Client: The target is a response regulator receiver domain-containing protein from Filimonas, with this sequence: MLEKPYRLGIIDDDQVYQLILKKTFERTQPGKSVLQFFNGEEAIDFFKSCTIPVHELPDVLLVDINMPYMNGWQFLEALELLSFAHEYNPDIHIISSSPANEDIALAHQYRRVTSYIVKPITKDKLASIIAKA

The starting minibinder is: SVSYEMVRRYLRQIEDEYFEVMRRLRRAEARGASDEEQEALRERLRQLKDFIGFIEEVLAEMAAQ

Here is the predicted structure of the unmutated complex.
């Protein structure tokens, strides 16, 4: 049953990676769209605008860490300050080029963060996180 | 917007990383590195190979338009 158009949200400044992820998602999730943001400020501004109802926001977020202006950690902090934060509980997966243990440990301090994925995400992993949410 | 040339350049970057990881695995094998180190490198290669395939599919789709 397709009641919401956006299953996945991607916050990542890498335009080529974003295209590849979009194409991968659309092939495995027909009739569904991805909500894409190319920096953290853009994403937060969109959420604050309440352009779409909270229950129609994506169930899964992929969040890149290394973005200019507002990095992924700052985005996660800002997400918690939204007026509807207590009603919006997406599964958050951090994506990063860094395998550093310090970044992995920091990610686990955020309650909503389900996993830390070193780029690139595989097709099977993407399908798995969508199916479980 | 993302061009064919941008995706081609991105593919070359990922292929270069694939070959670098391959060299690291061969050196790790030669010096008898731990099973954990060797398996991590093999898993990385599988991830990169899978991703190269997706980039190639995207390029093929773009060329067909």
């Amino acid at each position: 049953m397709l009641e919401k158009p956006y299953r996945l949200g991607i916050i990542d400044d890498d335009q080529v990676y974003q295209l590849i992820l979009k194409k991968t998602f659309e092939r495995t999730q027909p009739g569904k769209s991805v909500l894409q943001f190319f920096n953290g400020e853009e994403a937060i501004d969109f959420f604050k605008s309440c352009t779409i109802p909270v229950h129609e926001l994506p169930d899964v977020l992929l969040v890149d860490i290394n973005m200019p202006y507002m990095n992924g950690w700052q985005f996660l902090e800002a997400l918690e300050l939204l007026s509807f934060a207590h009603e919006y509980n997406p599964d958050i997966h951090i994506i990063s080029s860094s395998p550093a243990n310090e970044d992995i440990a920091l990610a686990h301090q955020y309650r909503r963060v389900t996993s830390y994925i070193v780029k690139p995400i595989t097709k099977d992993k993407l399908a798995s996180i969508i199916a479980k949410a | 917007s993302v061009s064919y040339e941008m995706v081609r350049r991105y593919l070359r970057q990922i292929e270069d990383e694939y070959f670098e990881v391959m060299r690291r695995l061969r050196r790790a094998e030669a010096r008898g590195a731990s099973d954990e180190e060797q398996e991590a490198l093999r898993e990385r290669l599988r991830q990169l190979k899978d991703f190269i395939g997706f980039i190639e599919e995207v390029l093929a789709e773009m060329a067909a338009q």

Consultant: Every structure and binding change here comes from a computational model, and none is measured.

Client: What happens in the mutant with V7G and E57Q?

Consultant: Predicted binding is reduced. Val7, in the binder's first helix, only grazes the target's Val16 and Leu19, and glycine grazes just Val16. In the second helix, Gln57 trades a salt bridge with the target's Arg27 for a hydrogen bond. Either the lost charge pair or glycine's poor helix propensity could be responsible.

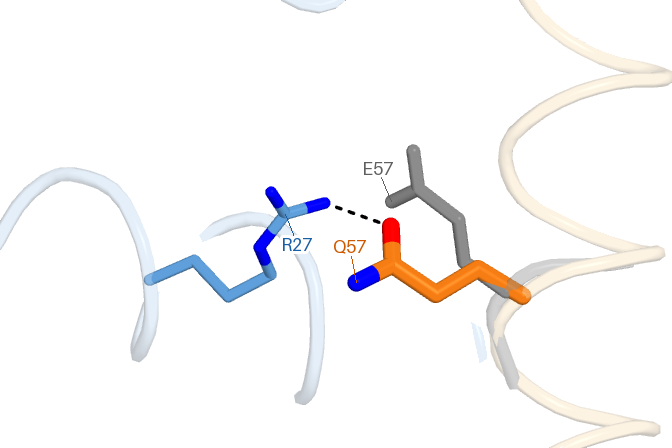
E57Q is shown beside the target's Arg27, with the old side chain gray, the new one orange and target residues blue. The close-ups each come from a single predicted structure, whose polar contacts are dashed; some don't hold up in repeat predictions, and the text doesn't count them.

Client: How about V2I, R44N and D50L?

Consultant: This mutant also has reduced predicted binding. Ile2, in the binder's opening loop, keeps valine's contacts with the target's Gln15 and Leu19. In the second helix, Asn44 loses arginine's hydrogen bond to the target's Lys119 backbone, and Leu50 gives up a faint touch on its Thr122. The missing bond may matter, though packing shifts elsewhere too.

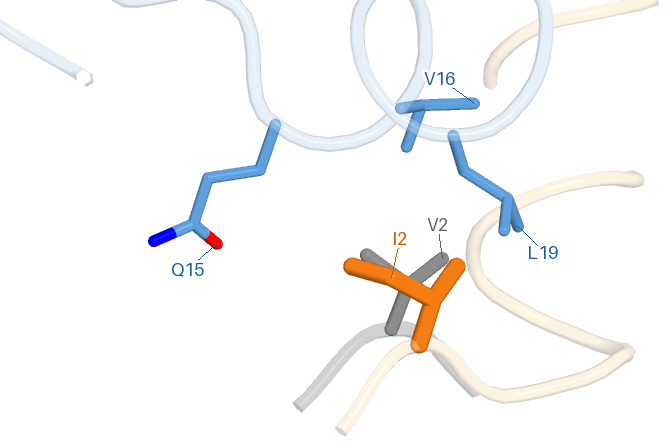
V2I is shown with the target's Gln15, Val16 and Leu19.

Client: And E57N with V58P?

Consultant: Predicted binding is reduced. Asn57 lies against the target's Arg27 but cannot form a salt bridge. Pro58 still meets the target's Lys23, yet proline has no backbone NH to donate and probably strains the second helix.

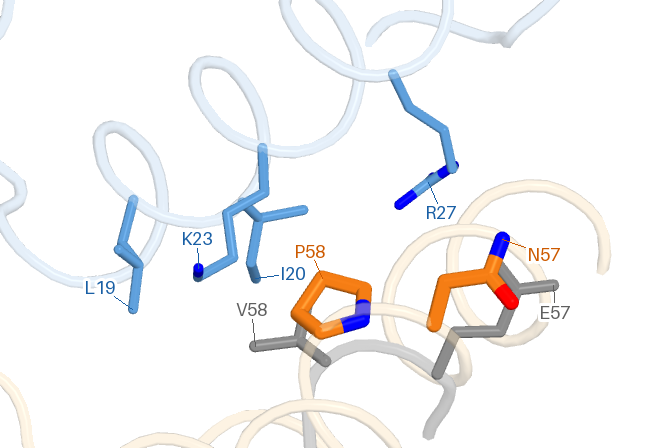
V58P and E57N appear with the target's Leu19, Ile20, Lys23 and Arg27.

Client: What do Q47F and F51L do?

Consultant: Together they reduce predicted binding. Both sit in the second helix. Phe47 extends glutamine's contact with the target's Thr122 to Pro120 and Ile121. However, Phe51 spans the target's Tyr17, Ile20 and Pro120, while Leu51 reaches only Pro120. Uncovering that hydrophobic patch plausibly outweighs the added contact.

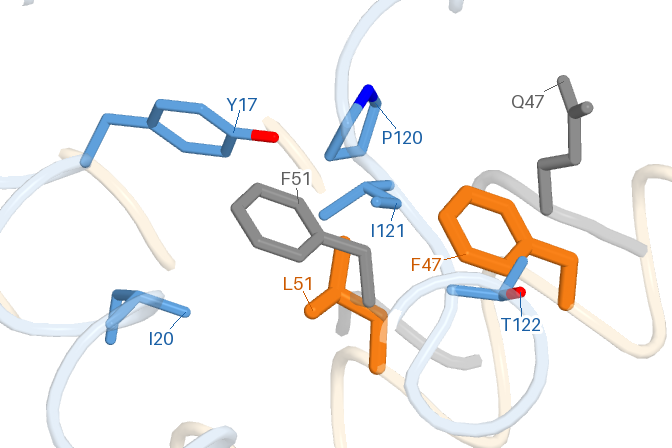
F51L and Q47F appear with the target's Tyr17, Ile20, Pro120, Ile121 and Thr122.

Client: What about Y10R, I55T and E57D?

Consultant: Predicted binding is improved, and this mutant becomes the parent sequence. In the first helix, Tyr10 rests on the target's Val16 and Ile20; arginine keeps Val16 and adds a salt bridge to its Asp14. Thr55 retains contact with the target's Ile20, and Asp57 the bridge to its Arg27. The binder's Gln47 also gains hydrogen bonds to the target's Val118 and Pro120 backbone. The new charge pair is a plausible contributor, but no swap is isolated.

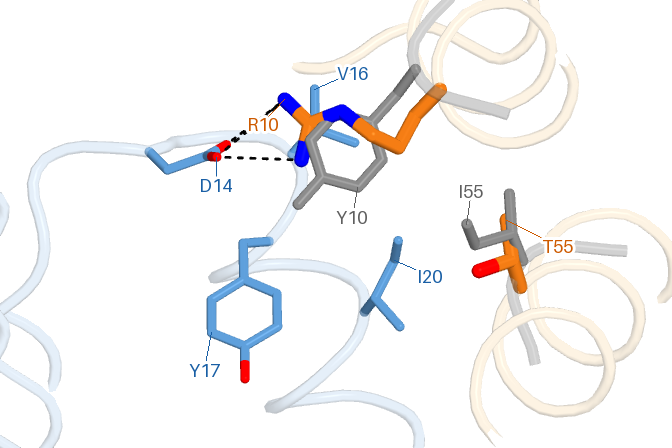
Y10R and I55T are shown with the target's Asp14, Val16, Tyr17 and Ile20.

Client: How does Q47M with V58I compare?

Consultant: Against the new parent sequence, predicted binding is reduced. Met47 still touches the target's Thr122, but lacks the amide that bonds to its backbone, a likely cost. Ile58 meets the target's Ile20 and Lys23 as valine does, while the binder's Thr55 slips off Ile20.

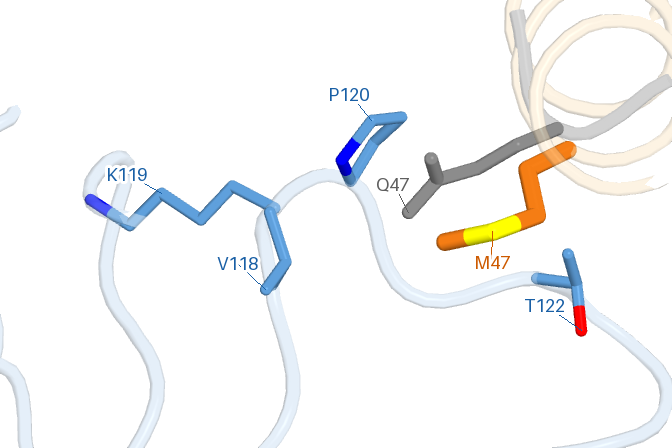
Q47M is drawn with the target's Val118, Lys119, Pro120 and Thr122.

Client: And R44W with M62L?

Consultant: That pair reduces predicted binding. Trp44 loses the bond to the target's Lys119 backbone, and Leu62, late in the second helix, loses methionine's contact with its Leu19. The binder's Gln47 sheds its backbone bonds too, suggesting that Arg44 helps hold it in place.

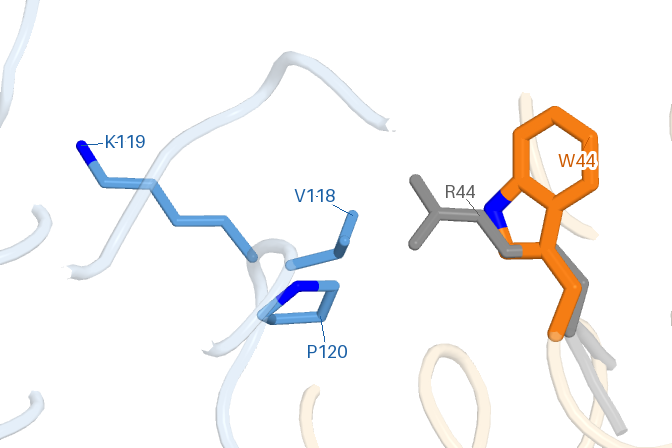
R44W is drawn with the target's Val118, Lys119 and Pro120.

Client: What comes of R10L, L48I and V58D?

Consultant: Predicted binding is greatly reduced. The model cannot place this binder reliably, so its new contacts are unknown. Leucine cannot replace Arg10's bridge to the target's Asp14, and Asp58 puts charge where valine meets the target's hydrophobic Ile20; either could hurt. Leu48, in the second helix, only brushes the target's Pro120 in the parent sequence.

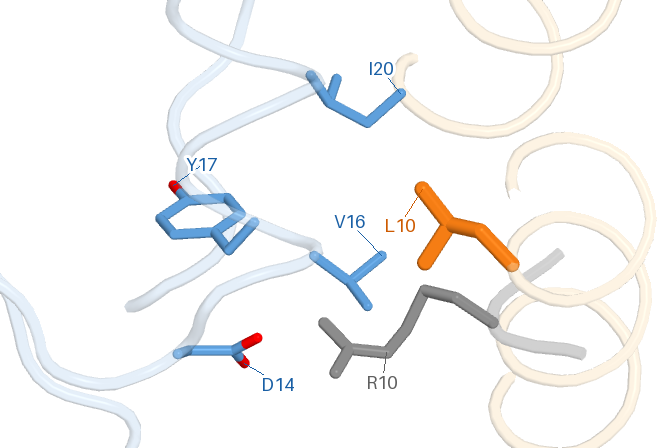
R10L appears with the target's Asp14, Val16, Tyr17 and Ile20.

Client: How do R44E, V58H and E61D fare?

Consultant: Again predicted binding is sharply reduced, with no dependable bound arrangement. Glutamate cannot donate Arg44's hydrogen bond, and histidine is bulkier and more polar than Val58. Glu61, in the second helix, pairs with the target's Lys23 and Arg27, which the shorter aspartate might struggle to reach.

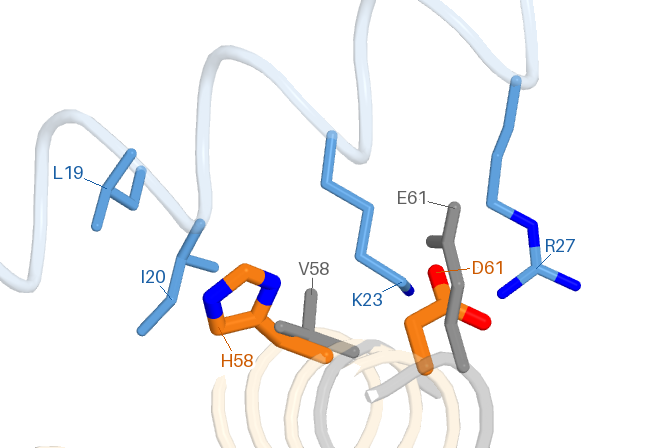
V58H and E61D appear with the target's Leu19, Ile20, Lys23 and Arg27.

Client: What if R44E comes with E61R?

Consultant: The result is greatly reduced predicted binding. Glu44 leaves the target, and the binder's Gln47 again loses its backbone bonds. Arg61 replaces salt bridges with a positive charge near the target's Arg27, which probably repels it.

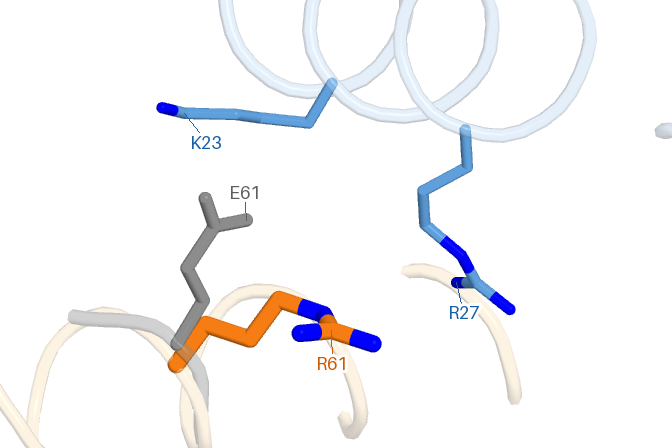
E61R is shown with the target's Lys23 and Arg27.

Client: And R10L with D50I?

Consultant: Predicted binding is reduced by a wide margin, and the binder's position is too uncertain to read contacts. In the parent sequence, Asp50 lies against the target's Thr122 and hydrogen-bonds to its Lys123 backbone. Isoleucine's side chain cannot make that bond, nor can Leu10 pair with the target's Asp14.

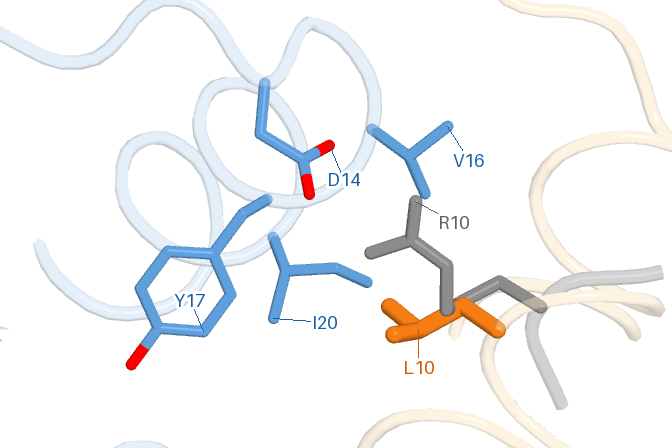
R10L is drawn with the target's Asp14, Val16, Tyr17 and Ile20.

Client: What about F51Q, D57R and E61P?

Consultant: They greatly reduce predicted binding. Gln51 keeps the target's Pro120 but loses its Tyr17 and Ile20. Arg57 faces the target's Arg27 with like charge, and Pro61 abandons its salt bridges and may distort the helix. Each is a plausible liability.

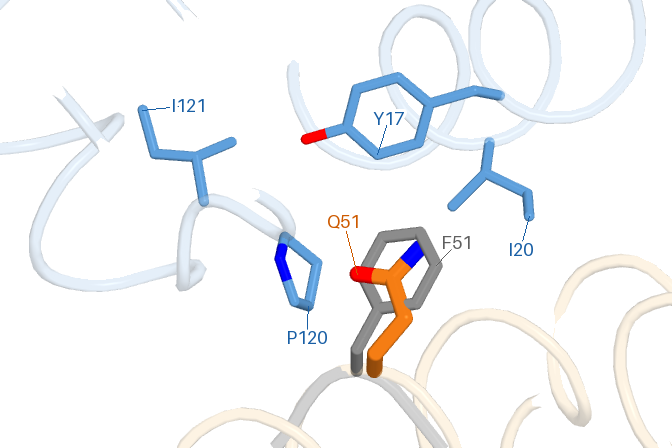
F51Q appears with the target's Tyr17, Ile20, Pro120 and Ile121.

Client: How does the mutant with V2Q, F51L and F54L do?

Consultant: Its predicted binding is much reduced. Gln2 loses valine's hold on the target's Gln15, Val16 and Leu19, and Leu51 misses its Tyr17. Phe54, in the second helix, covers the target's Thr24, Thr122 and Lys123, whereas leucine keeps only Lys123. Thinner packing across the interface is a likely cause, and the binder's Gln47 loses its backbone bonds as well.

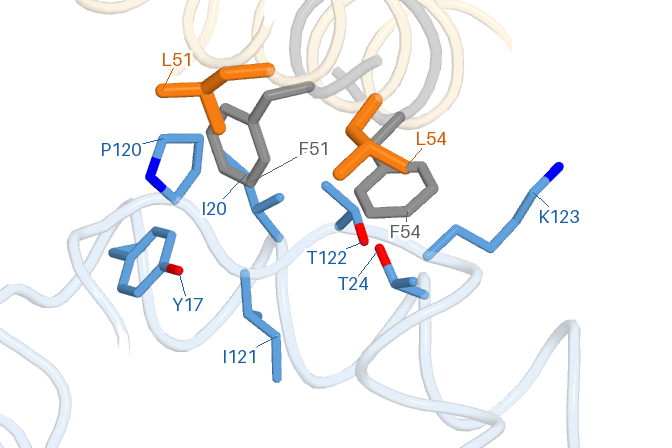
F51L and F54L are shown with target residues including Tyr17, Ile20, Thr24 and Lys123.

Client: And R46V with K49H?

Consultant: Predicted binding is improved, so both swaps join the parent sequence. Neither original residue, both in the second helix, holds any lasting contact with the target. Val46 just brushes the target's Thr122, His49 stays clear, and the binder's Asp50 now leans against the target's Lys123. These small changes do not really explain the gain.

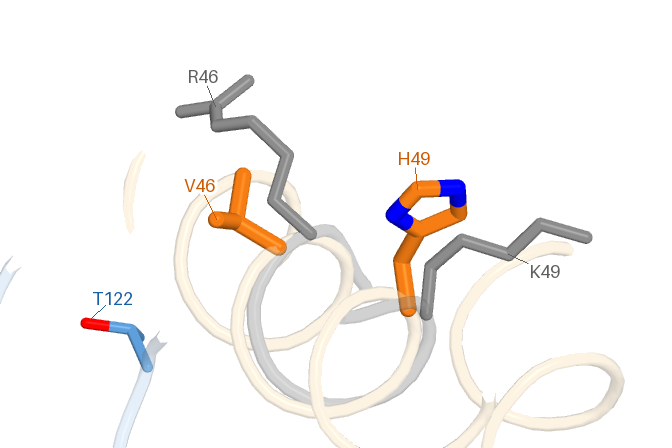
R46V and K49H are shown with the target's Thr122.

Client: What follows from I14A and F54E?

Consultant: They improve predicted binding, and both are carried forward. Position 14, in the binder's first helix, stays off the target either way. Glu54 keeps contact with the target's Thr24, adds a hydrogen bond to it, and forms salt bridges with its Arg27 and Lys123. An acid seems suited to these basic neighbors, though I14A could contribute indirectly.

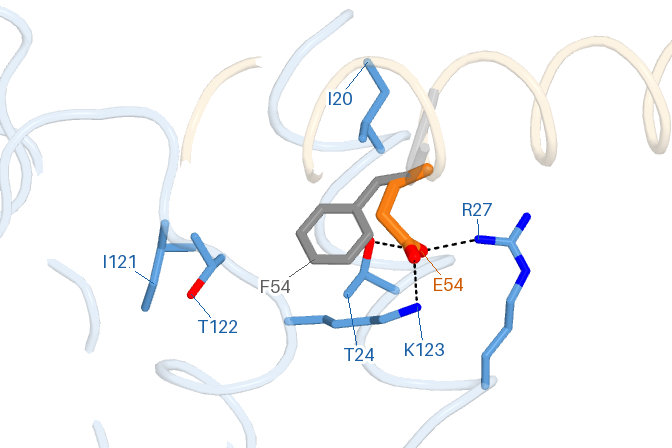
F54E is drawn with target residues including Thr24, Arg27 and Lys123.

Client: What about M6L and E54W?

Consultant: Predicted binding is reduced. In the first helix, Met6 rests on the target's Val16, which leucine only skims. Trp54 spreads over the target's Ile20, Leu21, Thr24, Ile121, Thr122, Lys123 and Leu126, but gives up glutamate's polar bonds. The broader contact does not rescue this pair, and either swap could be the cause.

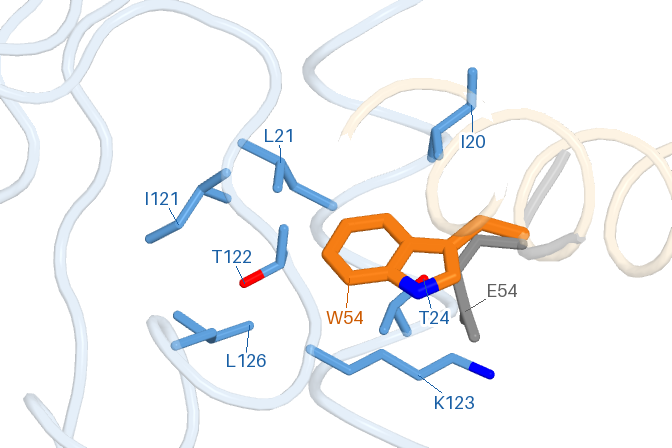
E54W appears with target residues including Ile20, Leu21, Thr24, Lys123 and Leu126.

Client: And E54A with E61H?

Consultant: Predicted binding is essentially unchanged, and the parent sequence stays. Ala54 only grazes the target's Ile20 and Thr24, and His61 its Lys23, so both positions lose their salt bridges. The binder's Asp57 regains its bridge to the target's Arg27, which may compensate, though that also happens with Trp54. Neither glutamate appears indispensable.

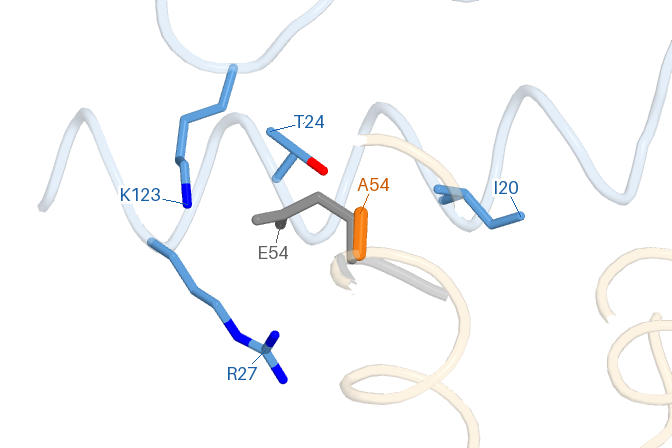
E54A is shown with the target's Ile20, Thr24, Arg27 and Lys123.

Client: What do V7A and Q47W give?

Consultant: Greatly reduced predicted binding, with no trustworthy placement on the target. Val7 makes only light contact, so the likelier problem is Trp47, whose bulky ring replaces the amide bonded to the target's Val118 and Pro120 backbone. That remains an inference.

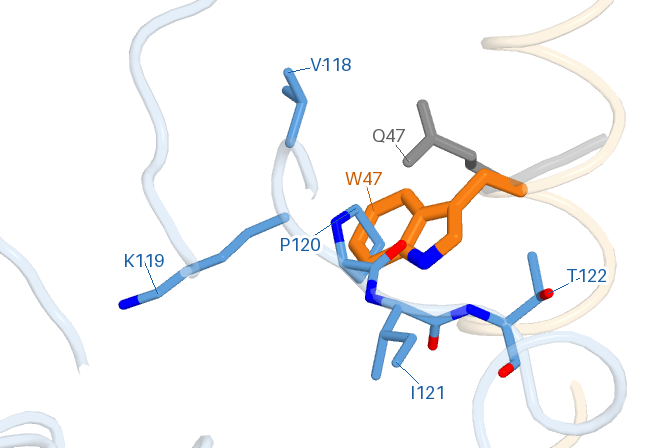
Q47W is shown with the target's Val118 through Thr122, with the mutant laid onto the parent sequence's pose.

Client: Which design comes out best overall?

Consultant: The one carrying Y10R, I14A, R46V, K49H, F54E, I55T and E57D. Its predicted binding is greatly improved over the start, and its interface is modelled with confidence.

Its sequence is: SVSYEMVRRRLRQAEDEYFEVMRRLRRAEARGASDEEQEALRERLVQLHDFIGETEDVLAEMAAQ

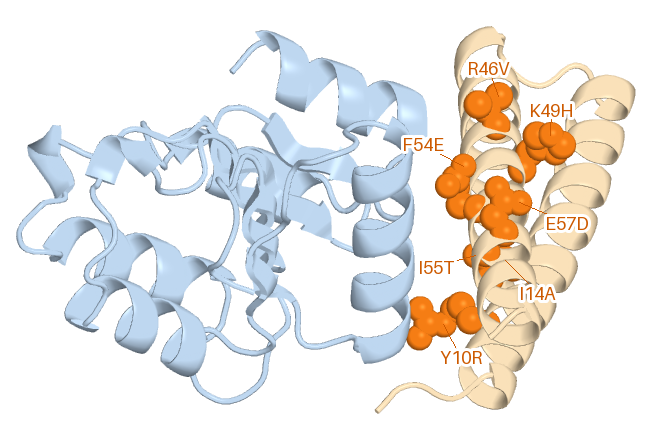
The whole final complex shows the target in pale blue and the binder in pale orange, with side chains that differ from the start as orange spheres.

Client: So what does this target want from a binder?

Consultant: The predictions favor hydrophobic packing flanked by matched polar groups, although swaps come in combinations, so individual roles are inferred. The binder's Phe51 covers the target's Tyr17, Ile20 and Pro120, with the compact Thr55 and Val58 also on Ile20. The binder's Val2 and Met6 supply nonpolar contact around the target's Val16.

At the edges, they favor Arg10 opposite the target's Asp14, and Arg44, Gln47 and Asp50 hydrogen-bonding to the target's backbone between Val118 and Lys123. Acids at binder positions 54, 57 and 61 suit the target's Lys23, Arg27 and Lys123, though not every salt bridge is needed.

They disfavor positive charge facing the target's Arg27, proline in the second helix, smaller or polar replacements for Phe51, and hydrophobic side chains in place of the binder's Arg10, Arg44, Gln47 or Asp50.